# Changing a nanobody against carboxymuconolactone decarboxylase

The target, a bacterial carboxymuconolactone decarboxylase: MKNQPPKRFTIFMDKYPEIANAYSALGDSVHKAGPLDEKTRALIKVAISGGARMEGAFHSHIKKARMLGVTREEVEHIVFLTLPTLGFPSMMTLLSWVEDLYKKK

The starting nanobody, numbered sequentially along the chain: QVQLVETGGGLVQPGGSLRLSCTASGFTFSNYDMNWVRQAPGKGLEWLSGIKPDAGSVSYADSVKGRFTISRDNAKNTLYLQMNSLQPDDTAVYFCARMQMWGFDGDYDFDEYWGQGTQVTVSS

Backbone model:
Amino acid sequence: MKNQPPKRFTIFMDKYPEIANAYSALGDSVHKAGPLDEKTRALIKVAISGGARMEGAFHSHIKKARMLGVTREEVEHIVFLTLPTLGFPSMMTLLSWVEDLYKKK
Amino acid sequence: QVQLVETGGGLVQPGGSLRLSCTASGFTFSNYDMNWVRQAPGKGLEWLSGIKPDAGSVSYADSVKGRFTISRDNAKNTLYLQMNSLQPDDTAVYFCARMQMWGFDGDYDFDEYWGQGTQVTVSS
């Protein structure tokens, strides 16, 4: 396995574990706070990260959603739902990010 | 460097049981969520189960609830998956993974680290 430098979050987790653990506990509480099921939460996280234009988070949430049985068609539908609010150029950007992820496998 | 090594796979008859182990090194194991993921032949990755650092919170995919049990021993840097009532469609390569699936996902891109996997084959 080739060595690559760890991502910024991994460096943070190793250096500041108390902060990282508290943040993780917060995330767990949010995750359990309501009645939405795992797939629905995953789809919403894709939409939030896409709407915020956070490409890394968007790809990460799509990968997680796929492992939960979310289809490409469902991800694309989320992207289409952004059009009336975000506009066509933004929607096309998100669509290109979906295409890039599925090419990379 | 992060290393995850799965063991415990093998051939088992339908209805049988296996216990998978994953030994971790190169990071503070007790600080991270750990997960089991499988890949059946010709299929995509399927997340099965996750466990929080303190082992107090676990989660399971519907397909394995009641049959599989995730656990961890932070003193031994080891993650476990007890698999009962195995059926032919559980045949897959099983991976140990350090990744964020639920709860702690934030807005950050996370490193994912995977083992090389262990083969589980369920066949009469």

All structures and binding outcomes here are computed predictions, with no experiment behind them.

## Trial 1: G106S+F110P

G106S+F110P likely made the nanobody a tighter binder than the starting design. In its CDR3 loop, G106 had only grazed target H61, whereas S106 rested against target F9. Position 110 moved from F9 to target S60, and binder D109 gained a salt bridge to target K63. Removing a glycine and adding a proline may both have steadied the loop. The pair was kept, forming the baseline.

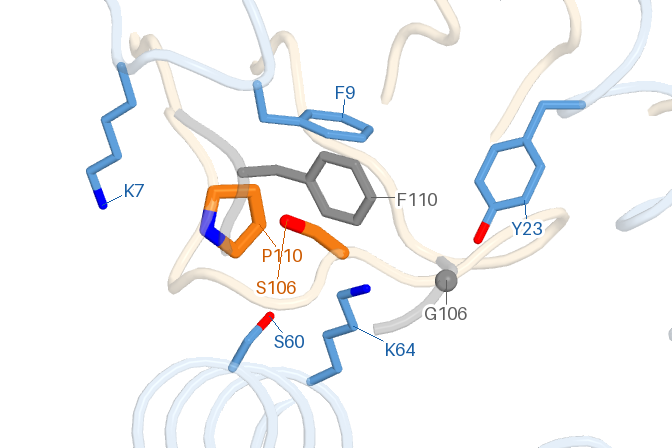
G106S and F110P near target K7, F9 and S60, with old side chains gray, new ones orange and target residues blue. These views use one predicted model apiece and draw its polar contacts as dashes; the description keeps to bonds found in a majority of the models.

## Trial 2: K52Q+Y113F

With K52Q+Y113F applied, binding was predicted to weaken. K52, in the binder's CDR2, had formed a salt bridge with target D28, and neutral glutamine kept the contact without the charge pairing. Binder position 113 only skimmed the target before and after, so the lost charge seemed the likelier cause. The baseline stayed.

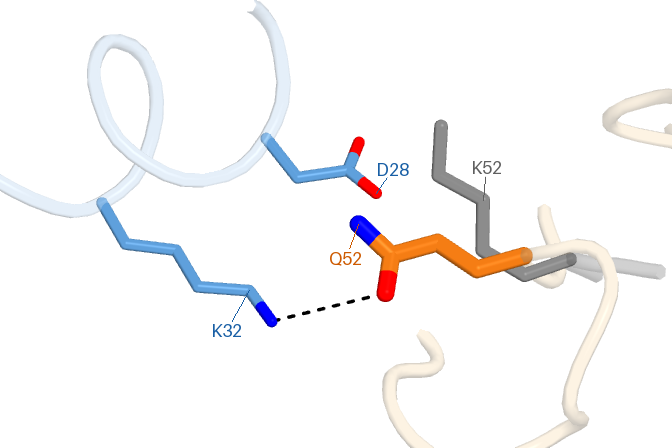
K52Q beside target D28 and K32.

## Trial 3: Y32R+Y108L

After Y32R+Y108L, the complex was expected to form less readily. In the binder's CDR1, arginine turned a hydrogen bond with target D14 into a salt bridge. L108 reached target F9, where the tyrosine had only brushed target R8, G56 and A57. Binder D109 lost its backbone hydrogen bond to target K7, but the contacts did not clearly explain the decline. Neither change was kept.

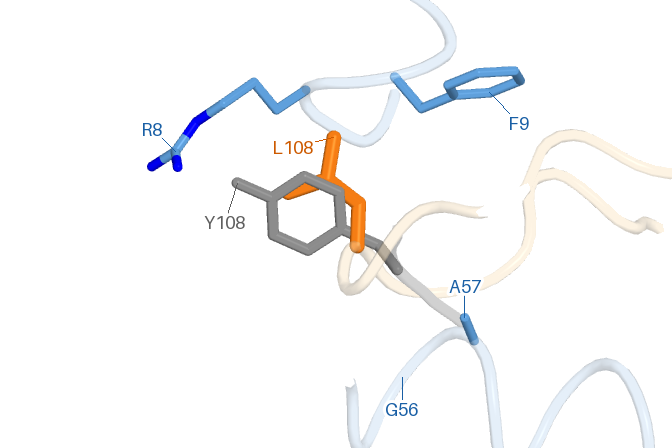
Y108L among target R8, F9, G56 and A57.

## Trial 4: Y32R+Q100F

Next came Y32R+Q100F, which helped predicted binding. This time R32 hardly reached the target, giving up the tyrosine's bond to target D14. F100, in CDR3, retained the backbone hydrogen bond to target K64 and added a ring against target F9, while binder Y108 gained a backbone hydrogen bond with target G56.

Since Y32R was also in the previous trial, aromatic packing at position 100 was the more plausible source of the gain. Both changes entered the baseline.

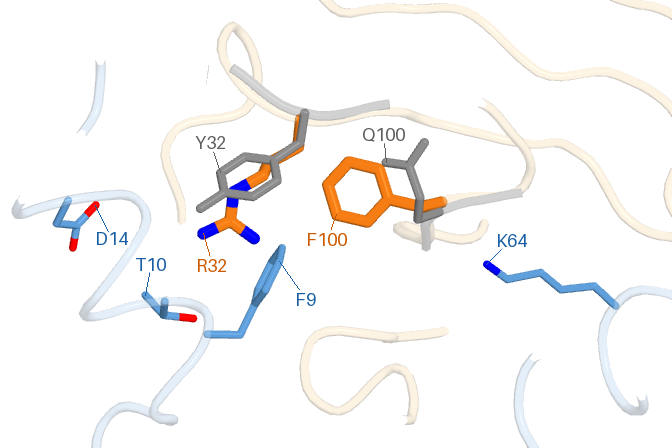
Q100F and Y32R with target F9, T10, D14 and K64.

## Trial 5: S57T+P110F

S57T+P110F likely made a much looser binder than the baseline. In CDR2, T57 lost the serine's hydrogen bond to target K32. F110 pressed against target F9, S60 and K63, where proline had made little contact, but binder F100 lost its bond to target K64 and binder W102 left target H31. The larger ring may have gained its contacts at the rest of the loop's expense. The pair was dropped.

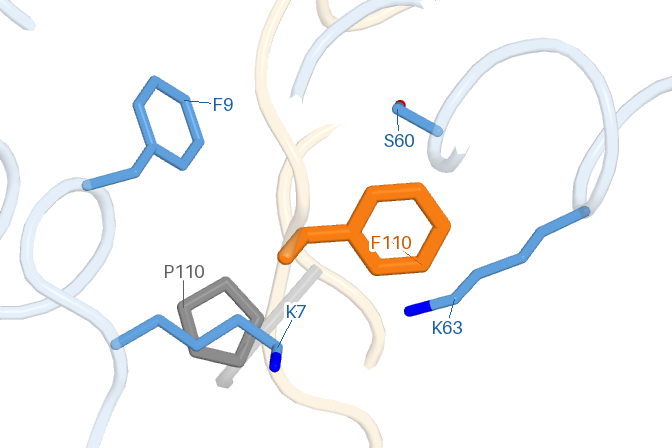
P110F near target K7, F9, S60 and K63.

## Trial 6: R32P+D107E

When R32P+D107E was applied, the modelled interaction weakened. Binder P32 had no lasting contact with the target, though the arginine had offered little. The longer acid at 107 lay against target M54 instead of G56, and neighboring binder Y108 lost both its packing and its backbone bond with G56. Disturbing this stretch of CDR3 may have been the cost, and the baseline held.

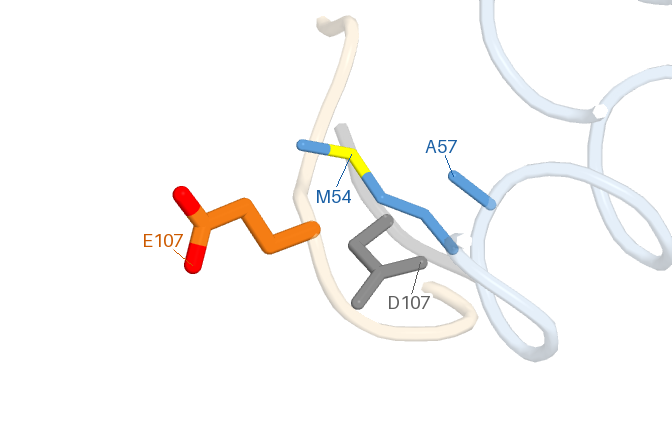
D107E near target M54 and A57, with the old binder laid onto the new pose.

## Trial 7: M99F+W102Y

With M99F+W102Y, the complex was predicted to form about as readily as before. Binder F99 covered target M67, as methionine had. Y102 stayed against target H31 and added hydrogen bonds to target E38 and, through its backbone, K45. However, binder F104 slipped off target M13 and S24, so gains and losses may have cancelled. The baseline was unchanged.

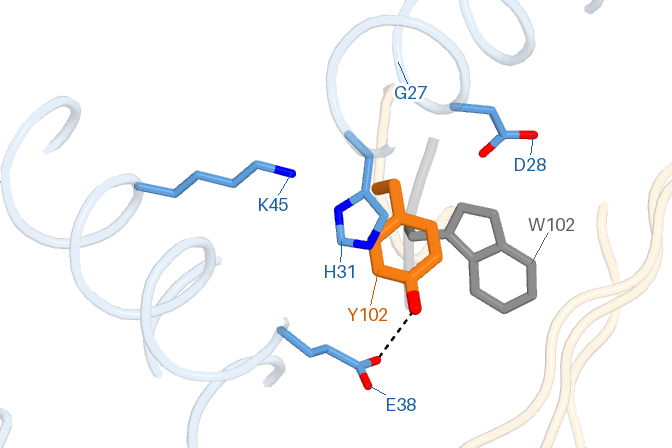
W102Y with target D28, H31, E38 and K45.

## Trial 8: W102P+D111T

Then came W102P+D111T, which badly hurt predicted binding. In the baseline, W102 lay against target H31, while D111 touched target F9 and hydrogen-bonded to T10. The variant could not be placed reliably, leaving no new contacts to read. Proline removed an aromatic ring and constrained the backbone, and threonine removed a charge; either could have mattered. Both were discarded.

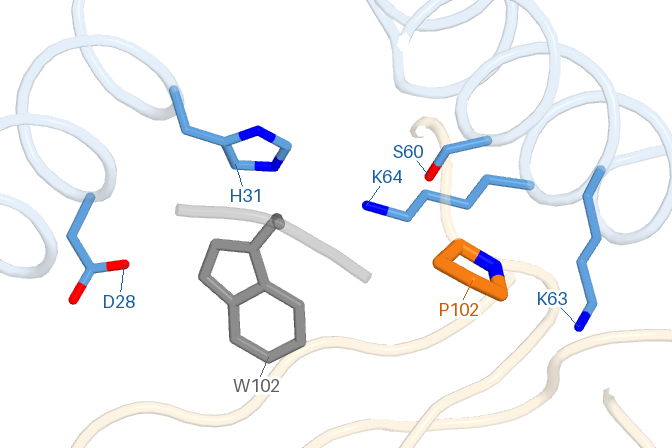
W102P near target D28, H31 and K64, with the variant laid onto the earlier design's pose.

## Trial 9: F100H+Y108G

F100H+Y108G likely loosened binding relative to the baseline. The more polar H100 kept the backbone bond to target K64 but no longer leaned on F9. G108 lost the tyrosine's packing against target G56 and H59, along with its backbone bond. The binder shifted, and its M99 came off target M67. One or both original rings may have helped seat the loop, and both remained in the baseline.

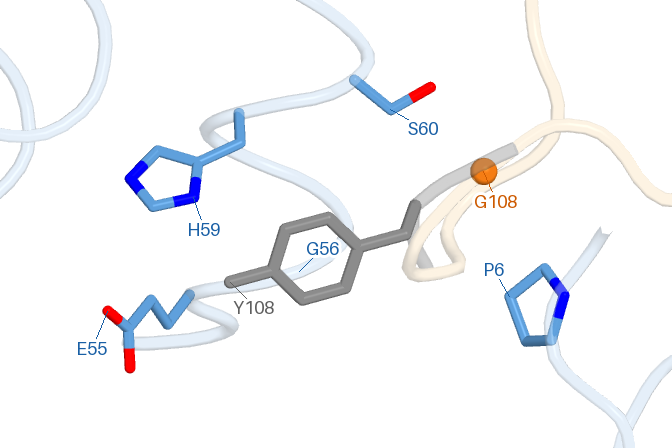
Y108G beside target G56, H59 and S60.

## Trial 10: M101V+D107Y

Under M101V+D107Y, binding was expected to weaken sharply, and no dependable binding geometry emerged. Binder M101 had nestled against target K64 and L68, and D107 against target G56. Short, branched valine may have lacked methionine's reach, though its effect could not be separated from the tyrosine's. Neither went forward.

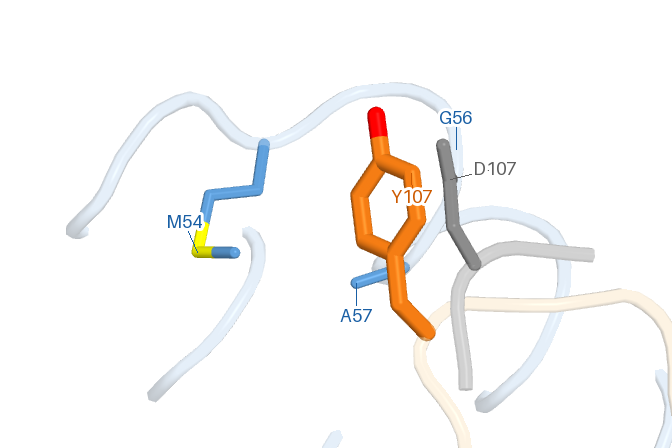
D107Y near target M54, G56 and A57.

## Trial 11: M101L+D109Y

After M101L+D109Y, the complex was predicted to form far less readily, again with no trustworthy placement. Binder D109 had no stable target contact in this baseline, which pointed suspicion at position 101. Even hydrophobic leucine might not fit against target K64 and L68 as flexible, unbranched methionine did. The baseline stood.

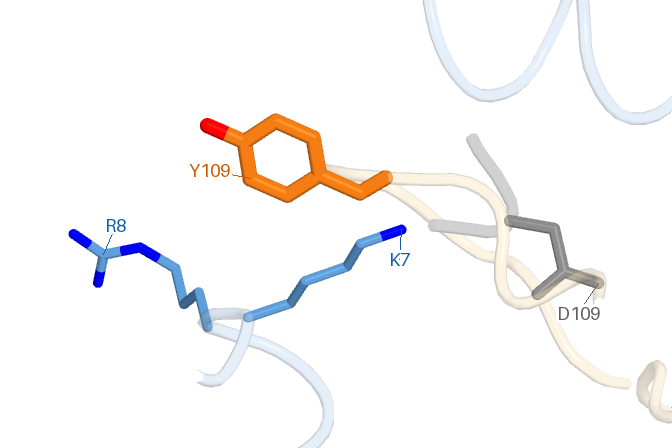
D109Y near target K7 and R8, with the variant laid onto the earlier design's pose.

## Trial 12: W102Y+D107F

Consider W102Y+D107F, which improved computed binding. Binder Y102 kept the contact with target H31 and also rested on D28. Position 107 traded target G56 for F9, joining the binder rings around that hydrophobic side chain. In CDR1, N31 and R32 gained hydrogen bonds to target D14 and T10, respectively.

W102Y had brought no net gain alongside M99F, which hinted at a role for F107 without isolating it. The pair joined the baseline.

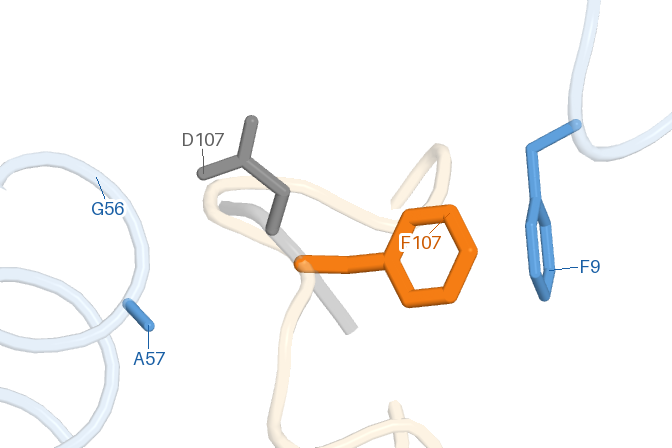
D107F with target F9, G56 and A57.

## Trial 13: M99F+D111L

M99F+D111L likely produced a far looser binder. F99 still covered target M67, but L111 could not reproduce the aspartate's hydrogen bonds to target T10 and the K7 backbone. In a shifted pose it met target N3 and M67 instead, and binder N31 and R32 lost their bonds. M99F had been tolerated in trial 7, making the loss of D111 the stronger suspect. The pair was set aside.

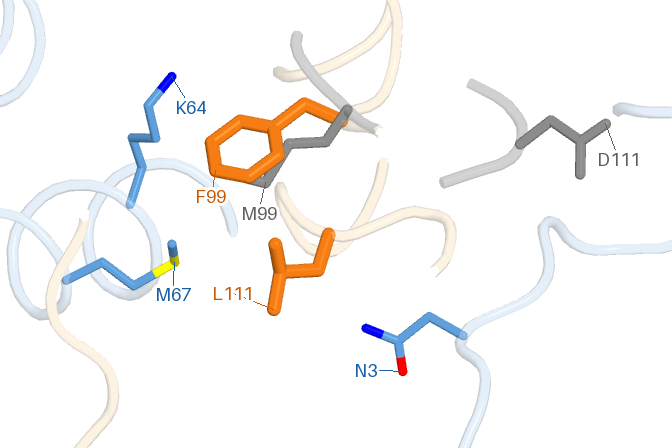
D111L and M99F near target N3, K64 and M67, with the old binder laid onto the new pose.

## Trial 14: G103A+S106K

Once G103A+S106K was applied, predicted binding weakened greatly. Binder G103 had sat lightly by target K45 and K64, and alanine made no consistent contact. S106 had grazed target M54 and A57, whereas K106 formed a salt bridge with target D28 in a different binding arrangement. The loop may have needed a small residue at one or both positions. The baseline was retained.

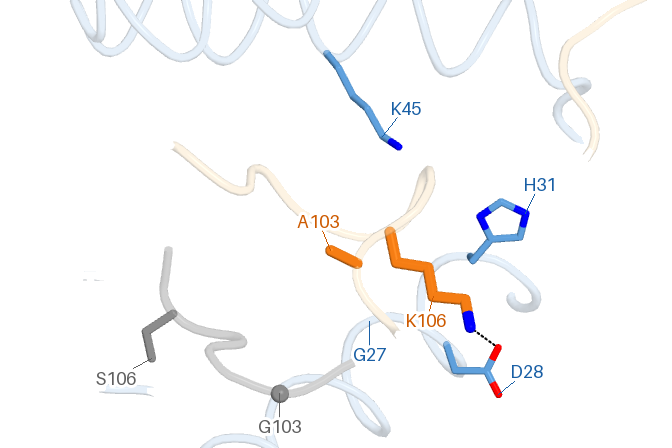
S106K and G103A near target G27, D28, H31 and K45, with the old binder laid onto the new pose.

## Trial 15: M101A+D111T

With M101A+D111T, the complex was expected to form much less readily, and its structure was too uncertain to interpret. Alanine removed most of the side chain that had met target K64 and L68, while threonine replaced the carboxylate bonded to target K7 and T10. Both binder positions had featured in earlier steep declines, and neither change was adopted.

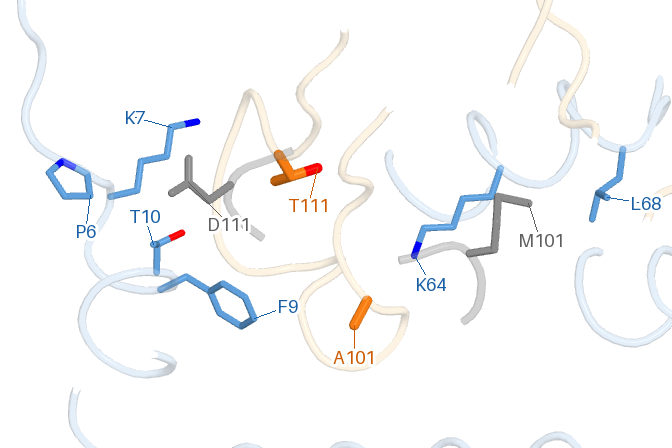
D111T and M101A near target K7, T10, K64 and L68, with the variant laid onto the earlier design's pose.

## Trial 16: T28H+F104I

Now take T28H+F104I, which hurt modelled binding. In CDR1, H28 lost the threonine's hydrogen bond to target D14. Binder I104 still touched target F9, Y23 and S24 but, unlike the larger phenylalanine, missed M13. The pose shifted, and binder N31, R32 and D105 lost hydrogen bonds. Either change could have been responsible, and the baseline stayed.

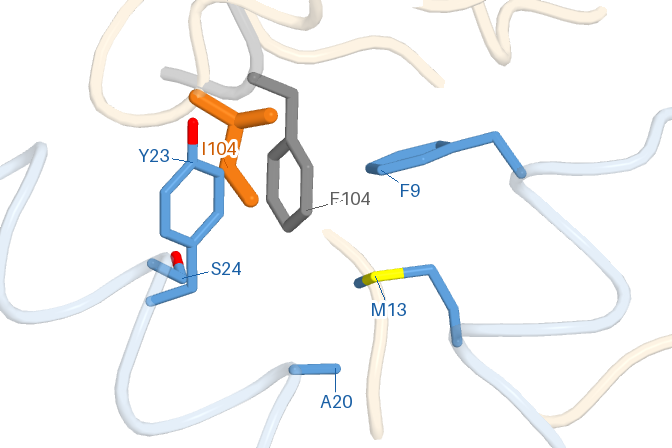
F104I among target F9, M13, Y23 and S24.

## The resulting design and what the target favors

The best design came from trial 12 and carried Y32R+Q100F+W102Y+G106S+D107F+F110P. It was predicted to bind far better than the start, with moderate confidence in the modelled interface.

Its sequence: QVQLVETGGGLVQPGGSLRLSCTASGFTFSNRDMNWVRQAPGKGLEWLSGIKPDAGSVSYADSVKGRFTISRDNAKNTLYLQMNSLQPDDTAVYFCARMFMYGFDSFYDPDEYWGQGTQVTVSS

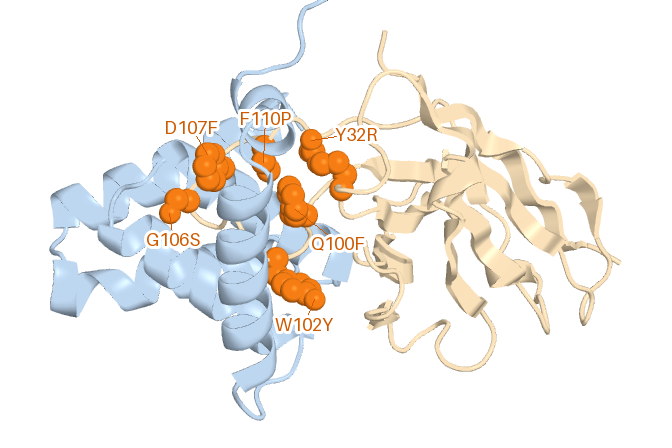
The whole final complex, with the target pale blue, the binder pale orange and side chains that differ from the start as orange spheres.

The predictions favored an interface carried by CDR3, with phenylalanines at 100, 104 and 107 gathered around target F9 and an aromatic residue at 102 against target H31. They also favored methionine at 101 against target K64 and L68, aspartate at 111 to hydrogen-bond with target K7 and T10, and compact residues at 103, 106 and 110. Because changes came in pairs, these individual preferences remain inferences.

Around that core, the preferred design paired binder K52 with target D28 and binder D105 with target K45, laid binder Y108 against target G56 and H59, and offered polar CDR1 side chains to target T10 and D14. Hydrophobic framework residues, including L45 and W114, joined binder M99 around target M67.

The predictions argued most strongly against replacing binder M101 or D111, since every variant that did so fared far worse. They also discouraged neutralizing K52 or trimming the large rings at 100, 104 and 108. Reaching target F9 or adding a salt bridge was not enough by itself, as several variants did so, lost contacts elsewhere and were predicted to bind less well.